Redesigning a nanobody against a Streptomyces ANTAR domain-containing protein

The starting design is a nanobody whose three CDR loops sit against a helix and its flanking loops in the target, an ANTAR domain-containing protein from Streptomyces.

Target sequence: MSESEPERILHLQEEVDQLKEAIASHAVVDQAIGMVVALGRVSPDEGWAVLKEVSQHTNIKLRNVADLILVWGRSGDMPPEIRAELADALERYGPTQIPGAPPAG

Starting nanobody: QVQLQESGGGLEQAGDSLRLSCAASGLTSSLYYMGWFRQAPGKEREFVAYIFWFSGSTYYTNSVKGRFTISRDNAKNTVYLQMNSLKPEDTAVYYCARVSLNDDPLTEEGYDYWGQGTQVTVSS

Co-folded model of the target and the binder:
């Protein structure tokens, strides 16, 4: 006996809800990259690398690092150990990519 | 050691409200999420809501958004789940749990401490 039409609709609605949640989660990381690009004056690829480095050095999952950065953007609050790692990563990746700055070479 | 104790479950009518509490002890920092999960009979345990203890930021599964509110009381080390507009589909054992920032608060596999659960039953 195959699944009825109403049961198929419910399963598809659950799948759509799960996909929407996944898209929202990826958006958090993208928004955090944007914050790092603006504050660190780095490229988006470098912003990604900064988040990844902070995640690796703190053993905090990338998505949770992104969430911390978004909280910081709203409130100015960030745990000091995370702020230190962010500052260290930004020293290594930027700000030499700022438009209008003298070229390194 | 971390210990979590849920309370506040009971039998309610559809449309009613109920508030669950989760008293936590043994927590040494604010860098964790507290979550609520629920398990209906014969189903897998599912995520309901979490709160980031450091900031108070919250997240909800779609089926409870607008009806349930997770909150915290720092002085009492207690997390609450305010459940409004209850539906029979909300019938489940509700679990309080904690996850550190090295894991995903949306999945149960990362949660390292769990309470014993409290039963919520909603009749139509």
């Amino acid at each position: 006996m195959s699944e009825s039409e109403p049961e198929r609709i419910l399963h598809l609605q659950e799948e759509v809800d799960q996909l929407k949640e996944a898209i929202a989660s990826h958006a958090v990381v993208d928004q955090a990259i944007g914050m790092v690009v603006a504050l660190g004056r780095v490229s988006p690829d470098e912003g990604w690398a900064v988040l990844k480095e902070v995640s690796q050095h703190t053993n905090i999952k990338l998505r949770n690092v992104a969430d911390l950065i978004l909280v910081w953007g709203r409130s100015g609050d960030m745990p000091p150990e995370i702020r230190a790692e962010l500052a260290d990563a930004l020293e290594r990746y930027g700000p030499t990519q700022i438009p209008g700055a003298p070229p390194a070479g | 050691q971390v210990q979590l104790q849920e309370s506040g479950g009971g039998l309610e009518q559809a449309g009613d409200s109920l508030r669950l509490s989760c008293a936590a002890s043994g927590l040494t920092s604010s860098l964790y999420y507290m979550g609520w999960f629920r398990q209906a009979p014969g189903k897998e345990r599912e995520f309901v809501a979490y709160i980031f203890w450091f900031s108070g930021s919250t997240y909800y599964t779609n089926s409870v958004k607008g009806r349930f509110t997770i909150s915290r009381d720092n002085a009492k080390n207690t997390v609450y789940l305010q459940m409004n507009s209850l539906k029979p589909e909300d019938t489940a054992v509700y679990y309080c749990a904690r996850v550190s920032l090295n894991d995903d608060p949306l999945t149960e596999e990362g949660y390292d401490y769990w309470g014993q659960g409290t039963q919520v039953t909603v009749s139509s």

Every structure and binding outcome here comes from computation, not experiment. Numbering runs sequentially along each chain, without an antibody scheme.

Along the helix, binder Y33 hydrogen-bonds to target N64 and D67, while binder Y50 and S57 bond to target R63 and R74, respectively. Binder L31, F52, F54 and S55 together cover target L68, V71 and D77 through P79. In CDR3, L101 rests on target I60 and pairs its backbone with that of target K61. This design is the first baseline.

1. Do Y33S, Y50L and D104S make the nanobody a less effective binder? Result: Yes, it is predicted to be less effective. No reliable pose emerges. Losing the tyrosines' hydrogen bonds to target R63, N64 and D67 may matter, but the three changes cannot be separated.

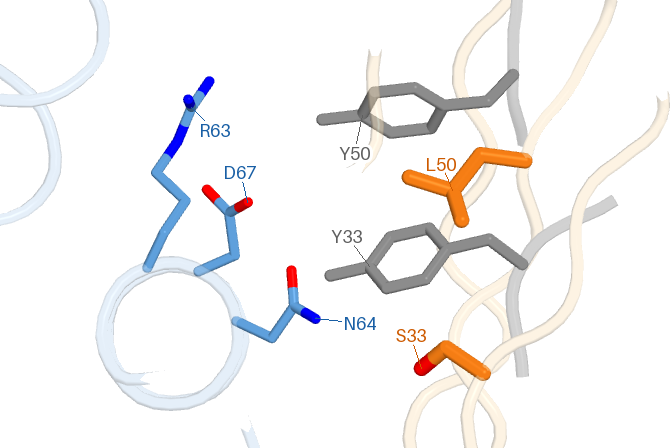
Y33S and Y50L beside target R63, N64 and D67, with old side chains gray, new ones orange and target residues blue. Dashes in these pictures mark polar contacts in a single prediction; a bond that most other predictions lack is treated as absent in the text.

2. If a variant with F54I and N102R were built, would it beat the baseline? Result: Probably not; it is predicted to fall short. Its placement is uncertain. Isoleucine may cover target D77, M78 and P79 less well than a flat ring, and arginine adds bulk and charge where binder N102 meets target N59.

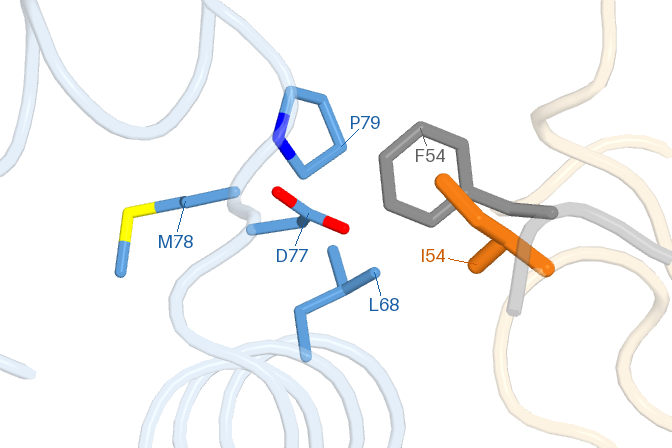
F54I beside target L68, D77, M78 and P79.

3. Does binding survive S55R intact? Result: No, predicted binding weakens. The small serine sits against target V71, and the variant has no dependable pose. A long, positive side chain probably fits poorly so close to the helix and target R74.

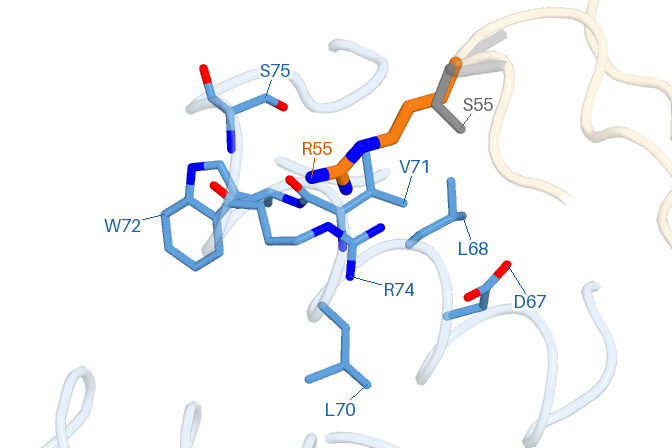
S55R laid onto the baseline pose, with target residues including V71 and R74.

4. Could L31I, Y33W and S55N give the target a stronger partner? Result: No, the prediction is a weaker one. The new contacts are unresolved. Tryptophan lacks the hydroxyl that suits tyrosine to target N64 and D67, though the changes beside target P79 and V71 may also contribute.

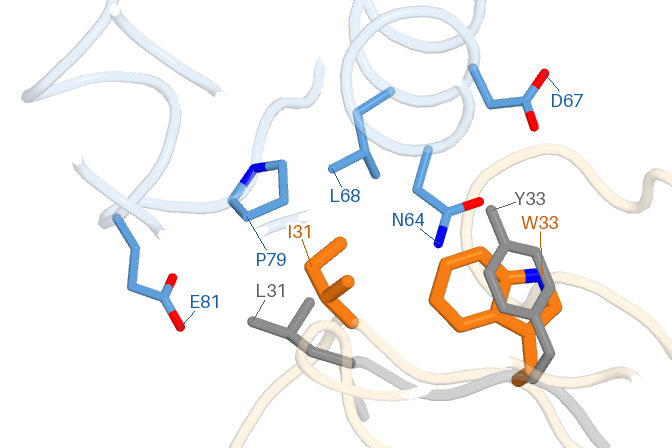
L31I and Y33W beside target N64, D67 and P79.

5. Do S57N, D103N and T107E make the nanobody less effective? Result: No, it is predicted to bind more effectively, and this variant becomes the baseline. Binder N57 keeps the hydrogen bond to target R74, binder N103 keeps the backbone bond to target N64, and position 107 still makes no steady contact. Binder P105 now lies against target R63, suggesting that CDR3 settles differently, but no single change can take the credit.

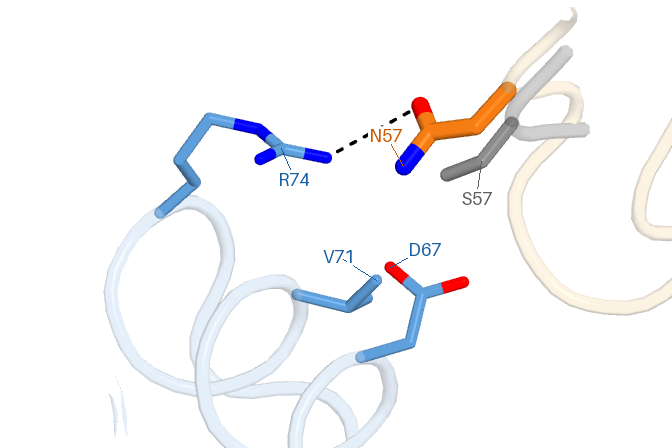
S57N beside target D67, V71 and R74.

6. Would a variant with S55D and L101M outperform the baseline? Result: Probably not; weaker binding is expected. Binder D55 leaves target V71. Binder M101 reaches target L68 but gives up the backbone pairing with target K61. The pose shifts and binder Y33 loses its bonds to target N64 and D67, which new contacts from binder S29 and L31 apparently cannot offset.

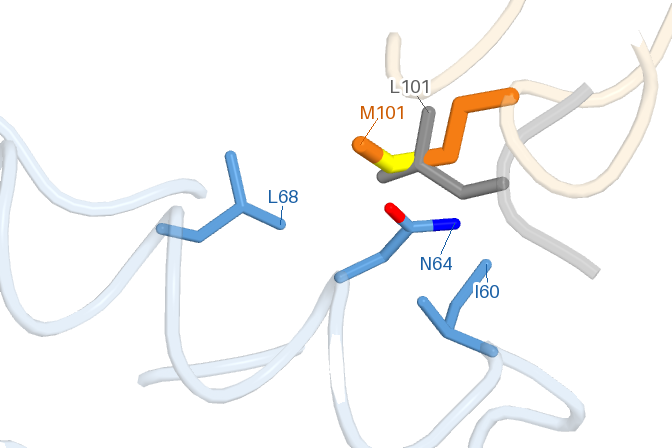
L101M beside target I60, N64 and L68.

7. Does binding come through F54H and N102Q intact? Result: No, it weakens in the model. Binder F54 spans target L68, V71, D77, M78 and P79, whereas histidine only grazes D77. Binder Q102 keeps the contact with target N59, so the smaller, more polar ring at 54 is the likelier cause.

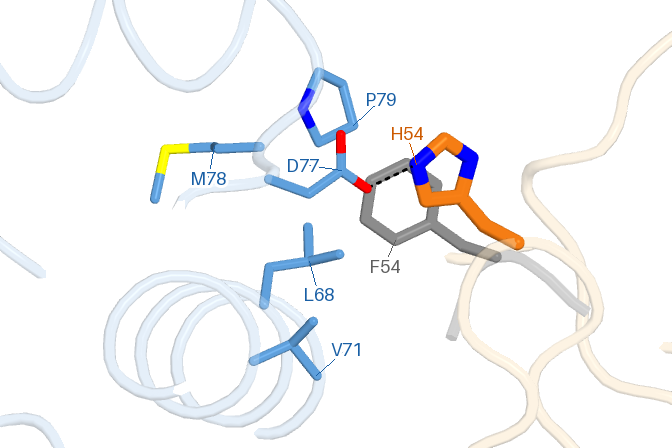
F54H beside target L68, V71 and D77 through P79.

8. Do Y33W, Y59L and L101F make a stronger partner than the baseline? Result: No, a far weaker one is predicted. The variant cannot be placed reliably. Binder Y59 only brushes target E21 in the baseline, so suspicion falls on the larger rings at 33 and 101, which may disturb the hydrogen bonds around target N64.

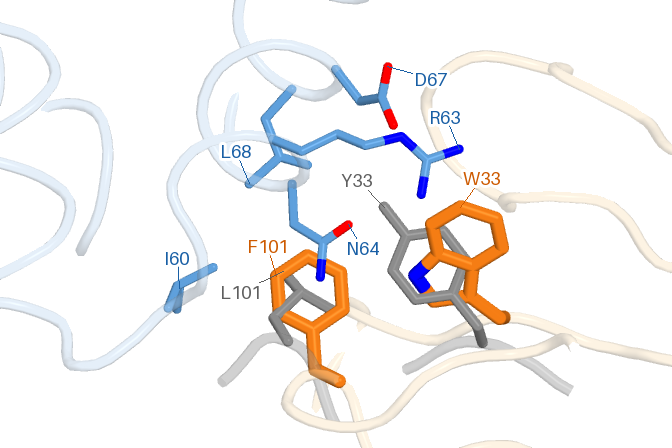
L101F and Y33W beside target I60, N64 and D67.

9. Do L31I, S55N and L101P render the binder less effective? Result: Yes, far less effective, by prediction. No clear pose forms. Proline restricts the backbone and lacks an amide hydrogen, which could break the pairing of binder 101 with target K61. The other changes may add to the loss.

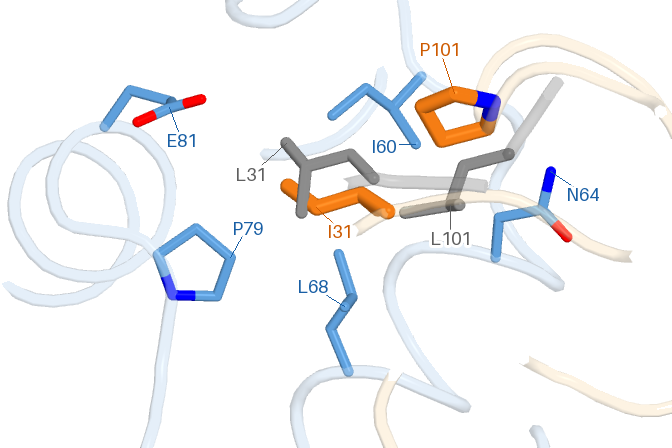
L101P and L31I beside target I60, N64 and P79.

10. Assuming a variant with N103D and E109K were built, would it beat the baseline? Result: Probably not; its computed binding falls short. Binder D103 loses the backbone bond to target N64, and position 109 still has no steady contact. Binder N57 and Y59 gain bonds to target D67 and E21, respectively. Since D103 makes the backbone bond in the starting design, aspartate alone is an incomplete explanation.

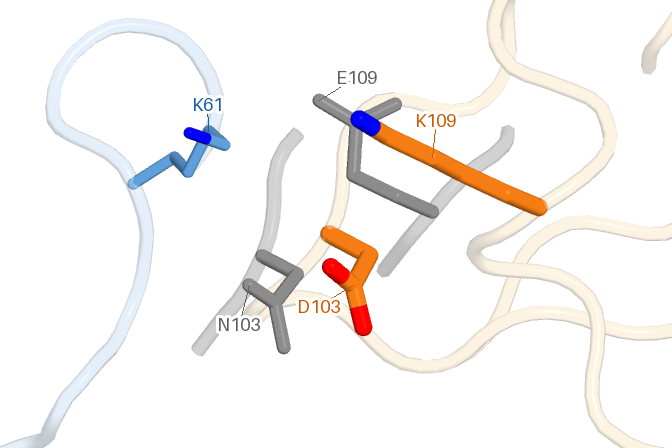
N103D and E109K with target K61.

11. Does binding survive Y33T, F52W and F54L intact? Result: No, predicted binding drops sharply. There is no trustworthy pose. Threonine is probably too short to bridge target N64 and D67, while the other changes reshape the aromatic cover over target L68 and its neighbors.

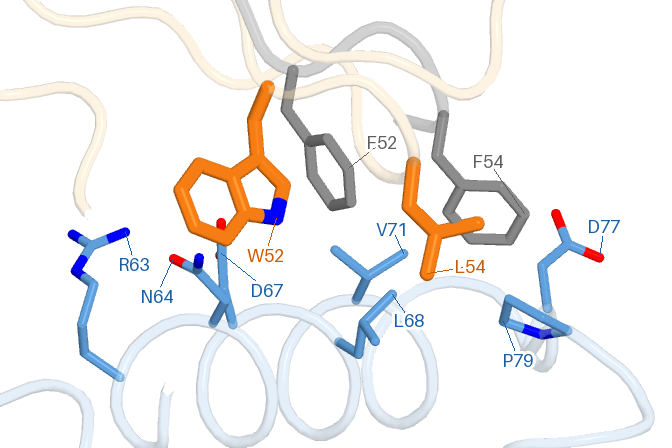
F54L and F52W laid onto the baseline pose, beside target L68, V71 and P79.

12. Could L31E, F54H and L101Y give the target a stronger partner? Result: No, the model gives it a much weaker one. The pose is unresolved. Three hydrophobic side chains become charged or more polar, which plausibly suits the nonpolar surfaces of target P79, V71 and I60 poorly.

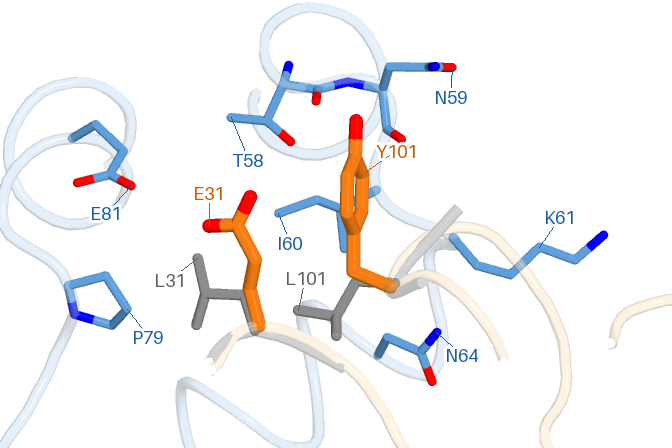
L101Y and L31E laid onto the baseline pose, beside target I60, K61, P79 and E81.

13. Do S55G and S100G make the nanobody less effective? Result: No, predicted binding improves, and both changes join the baseline. Binder G55 trades contact with target V71 for a backbone hydrogen bond to target R74, while position 100 still only skims target N64. Binder F52 and N57 gain contacts with target D67. Glycine may let CDR2 fit closer to the helix, although neither change is tested alone.

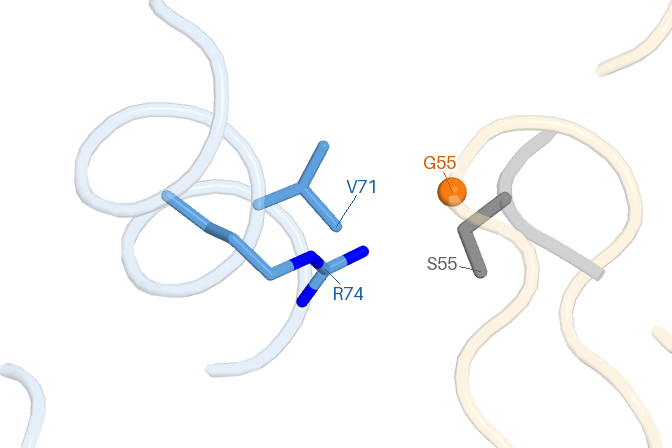
S55G beside target V71 and R74.

14. If the Y50V variant were built, would it beat the baseline? Result: Most likely, yes; it is predicted to bind better and becomes the baseline. Valine gives up the hydrogen bond to target R63, and binder D104 loses its salt bridge to that residue. However, binder Y59 leaves target A24 to lie against target D67 and hydrogen-bond to it. The smaller side chain may make room for this exchange.

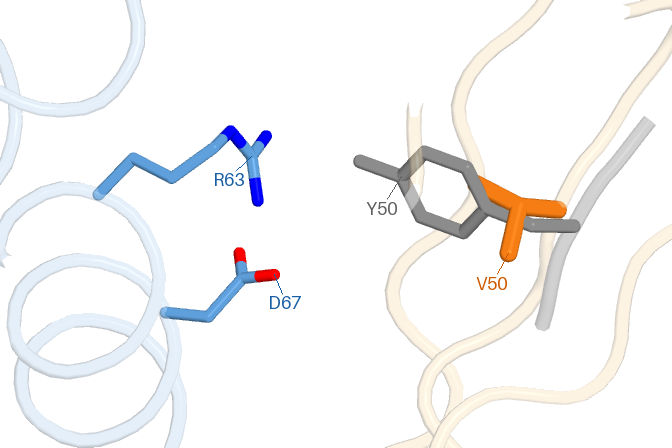
Y50V with target R63 and D67.

15. Does binding stay intact with Y33R, F52Y and N102G? Result: No, it is expected to weaken greatly. Without a reliable pose, the cause is uncertain. Arginine may not reproduce the tyrosine's fit on target N64 and D67, and binder Y52 brings a hydroxyl near nonpolar target L68 and V71. Glycine may also loosen CDR3.

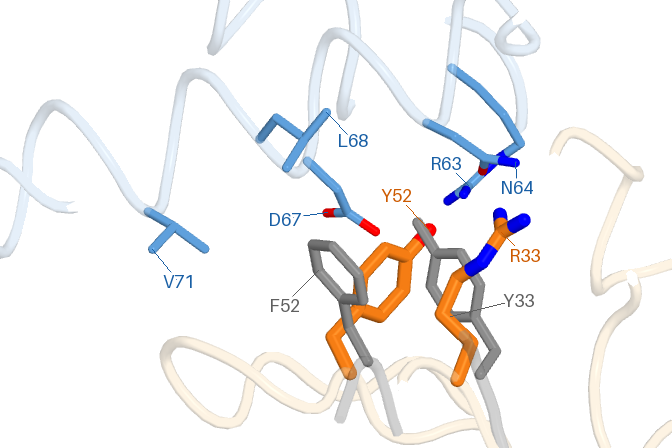
Y33R and F52Y laid onto the baseline pose, beside target N64, D67, L68 and V71.

16. Do Y33T, Y59W and P105R offer the target a stronger partner? Result: No, a far weaker one in the prediction. The new contacts cannot be read with confidence. Both tyrosines that bond to target D67 are gone, and the arginine replacing binder P105 may repel target R63.

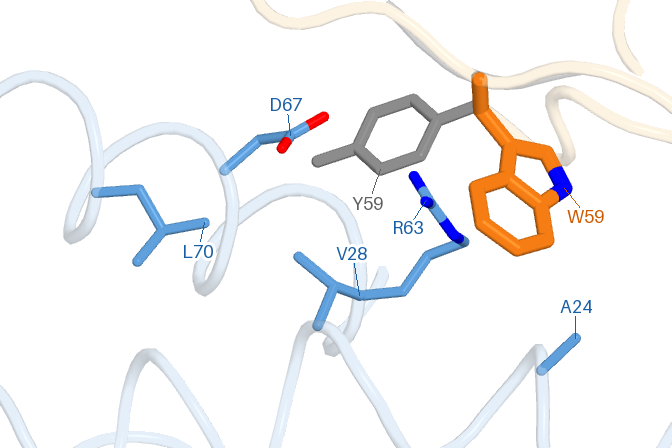
Y59W laid onto the baseline pose, with target A24, R63 and D67.

17. Does F54W render the binder less effective? Result: No; it is predicted to be about equally effective, so the baseline keeps F54. Tryptophan covers the same target residues, L68, V71 and D77 through P79. This suggests that the patch accepts either large aromatic ring, with no benefit from the extra size.

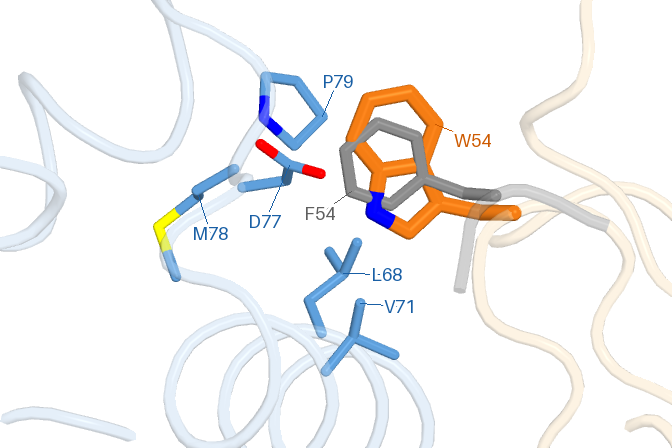
F54W beside target L68, V71 and D77 through P79.

The best design overall is variant 14, which carries Y50V, S55G, S57N, S100G, D103N and T107E. It is predicted to bind far better than the starting design, and its interface is modelled with confidence.

Final nanobody: QVQLQESGGGLEQAGDSLRLSCAASGLTSSLYYMGWFRQAPGKEREFVAVIFWFGGNTYYTNSVKGRFTISRDNAKNTVYLQMNSLKPEDTAVYYCARVGLNNDPLEEEGYDYWGQGTQVTVSS

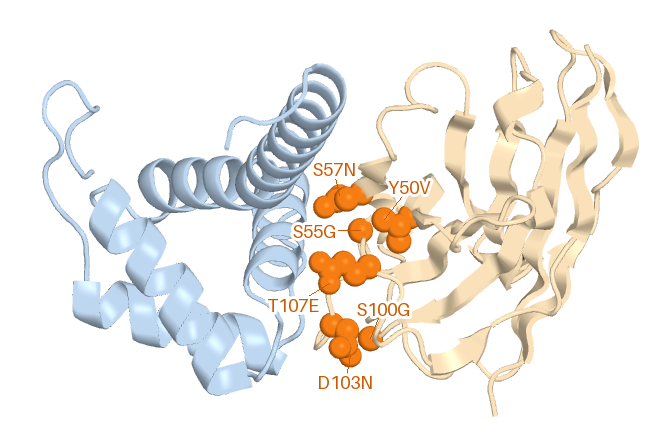
The final complex, with the target pale blue, the binder pale orange and side chains that differ from the start as orange spheres.

The predictions favor a binder that surrounds target N64 and D67 with hydrogen bonds and covers the hydrophobic surfaces on either side. Binder Y33, N57 and Y59 supply the polar side chains, and binder L31, F52 and F54 cover target L68, V71 and P79, with phenylalanine or tryptophan serving at 54. Glycine at 55, bonding through its backbone to target R74, and a compact valine at 50 complete that face. In CDR3, the favored arrangement has L101 on target I60 and paired with target K61, binder N103 making a backbone bond to target N64, and binder P105 against target R63.

The predictions disfavor arginine at binder 55. They also argue against aspartate or asparagine there, smaller or more polar side chains at 54, and replacing Y33 or L101, although that evidence comes from variants with several changes at once.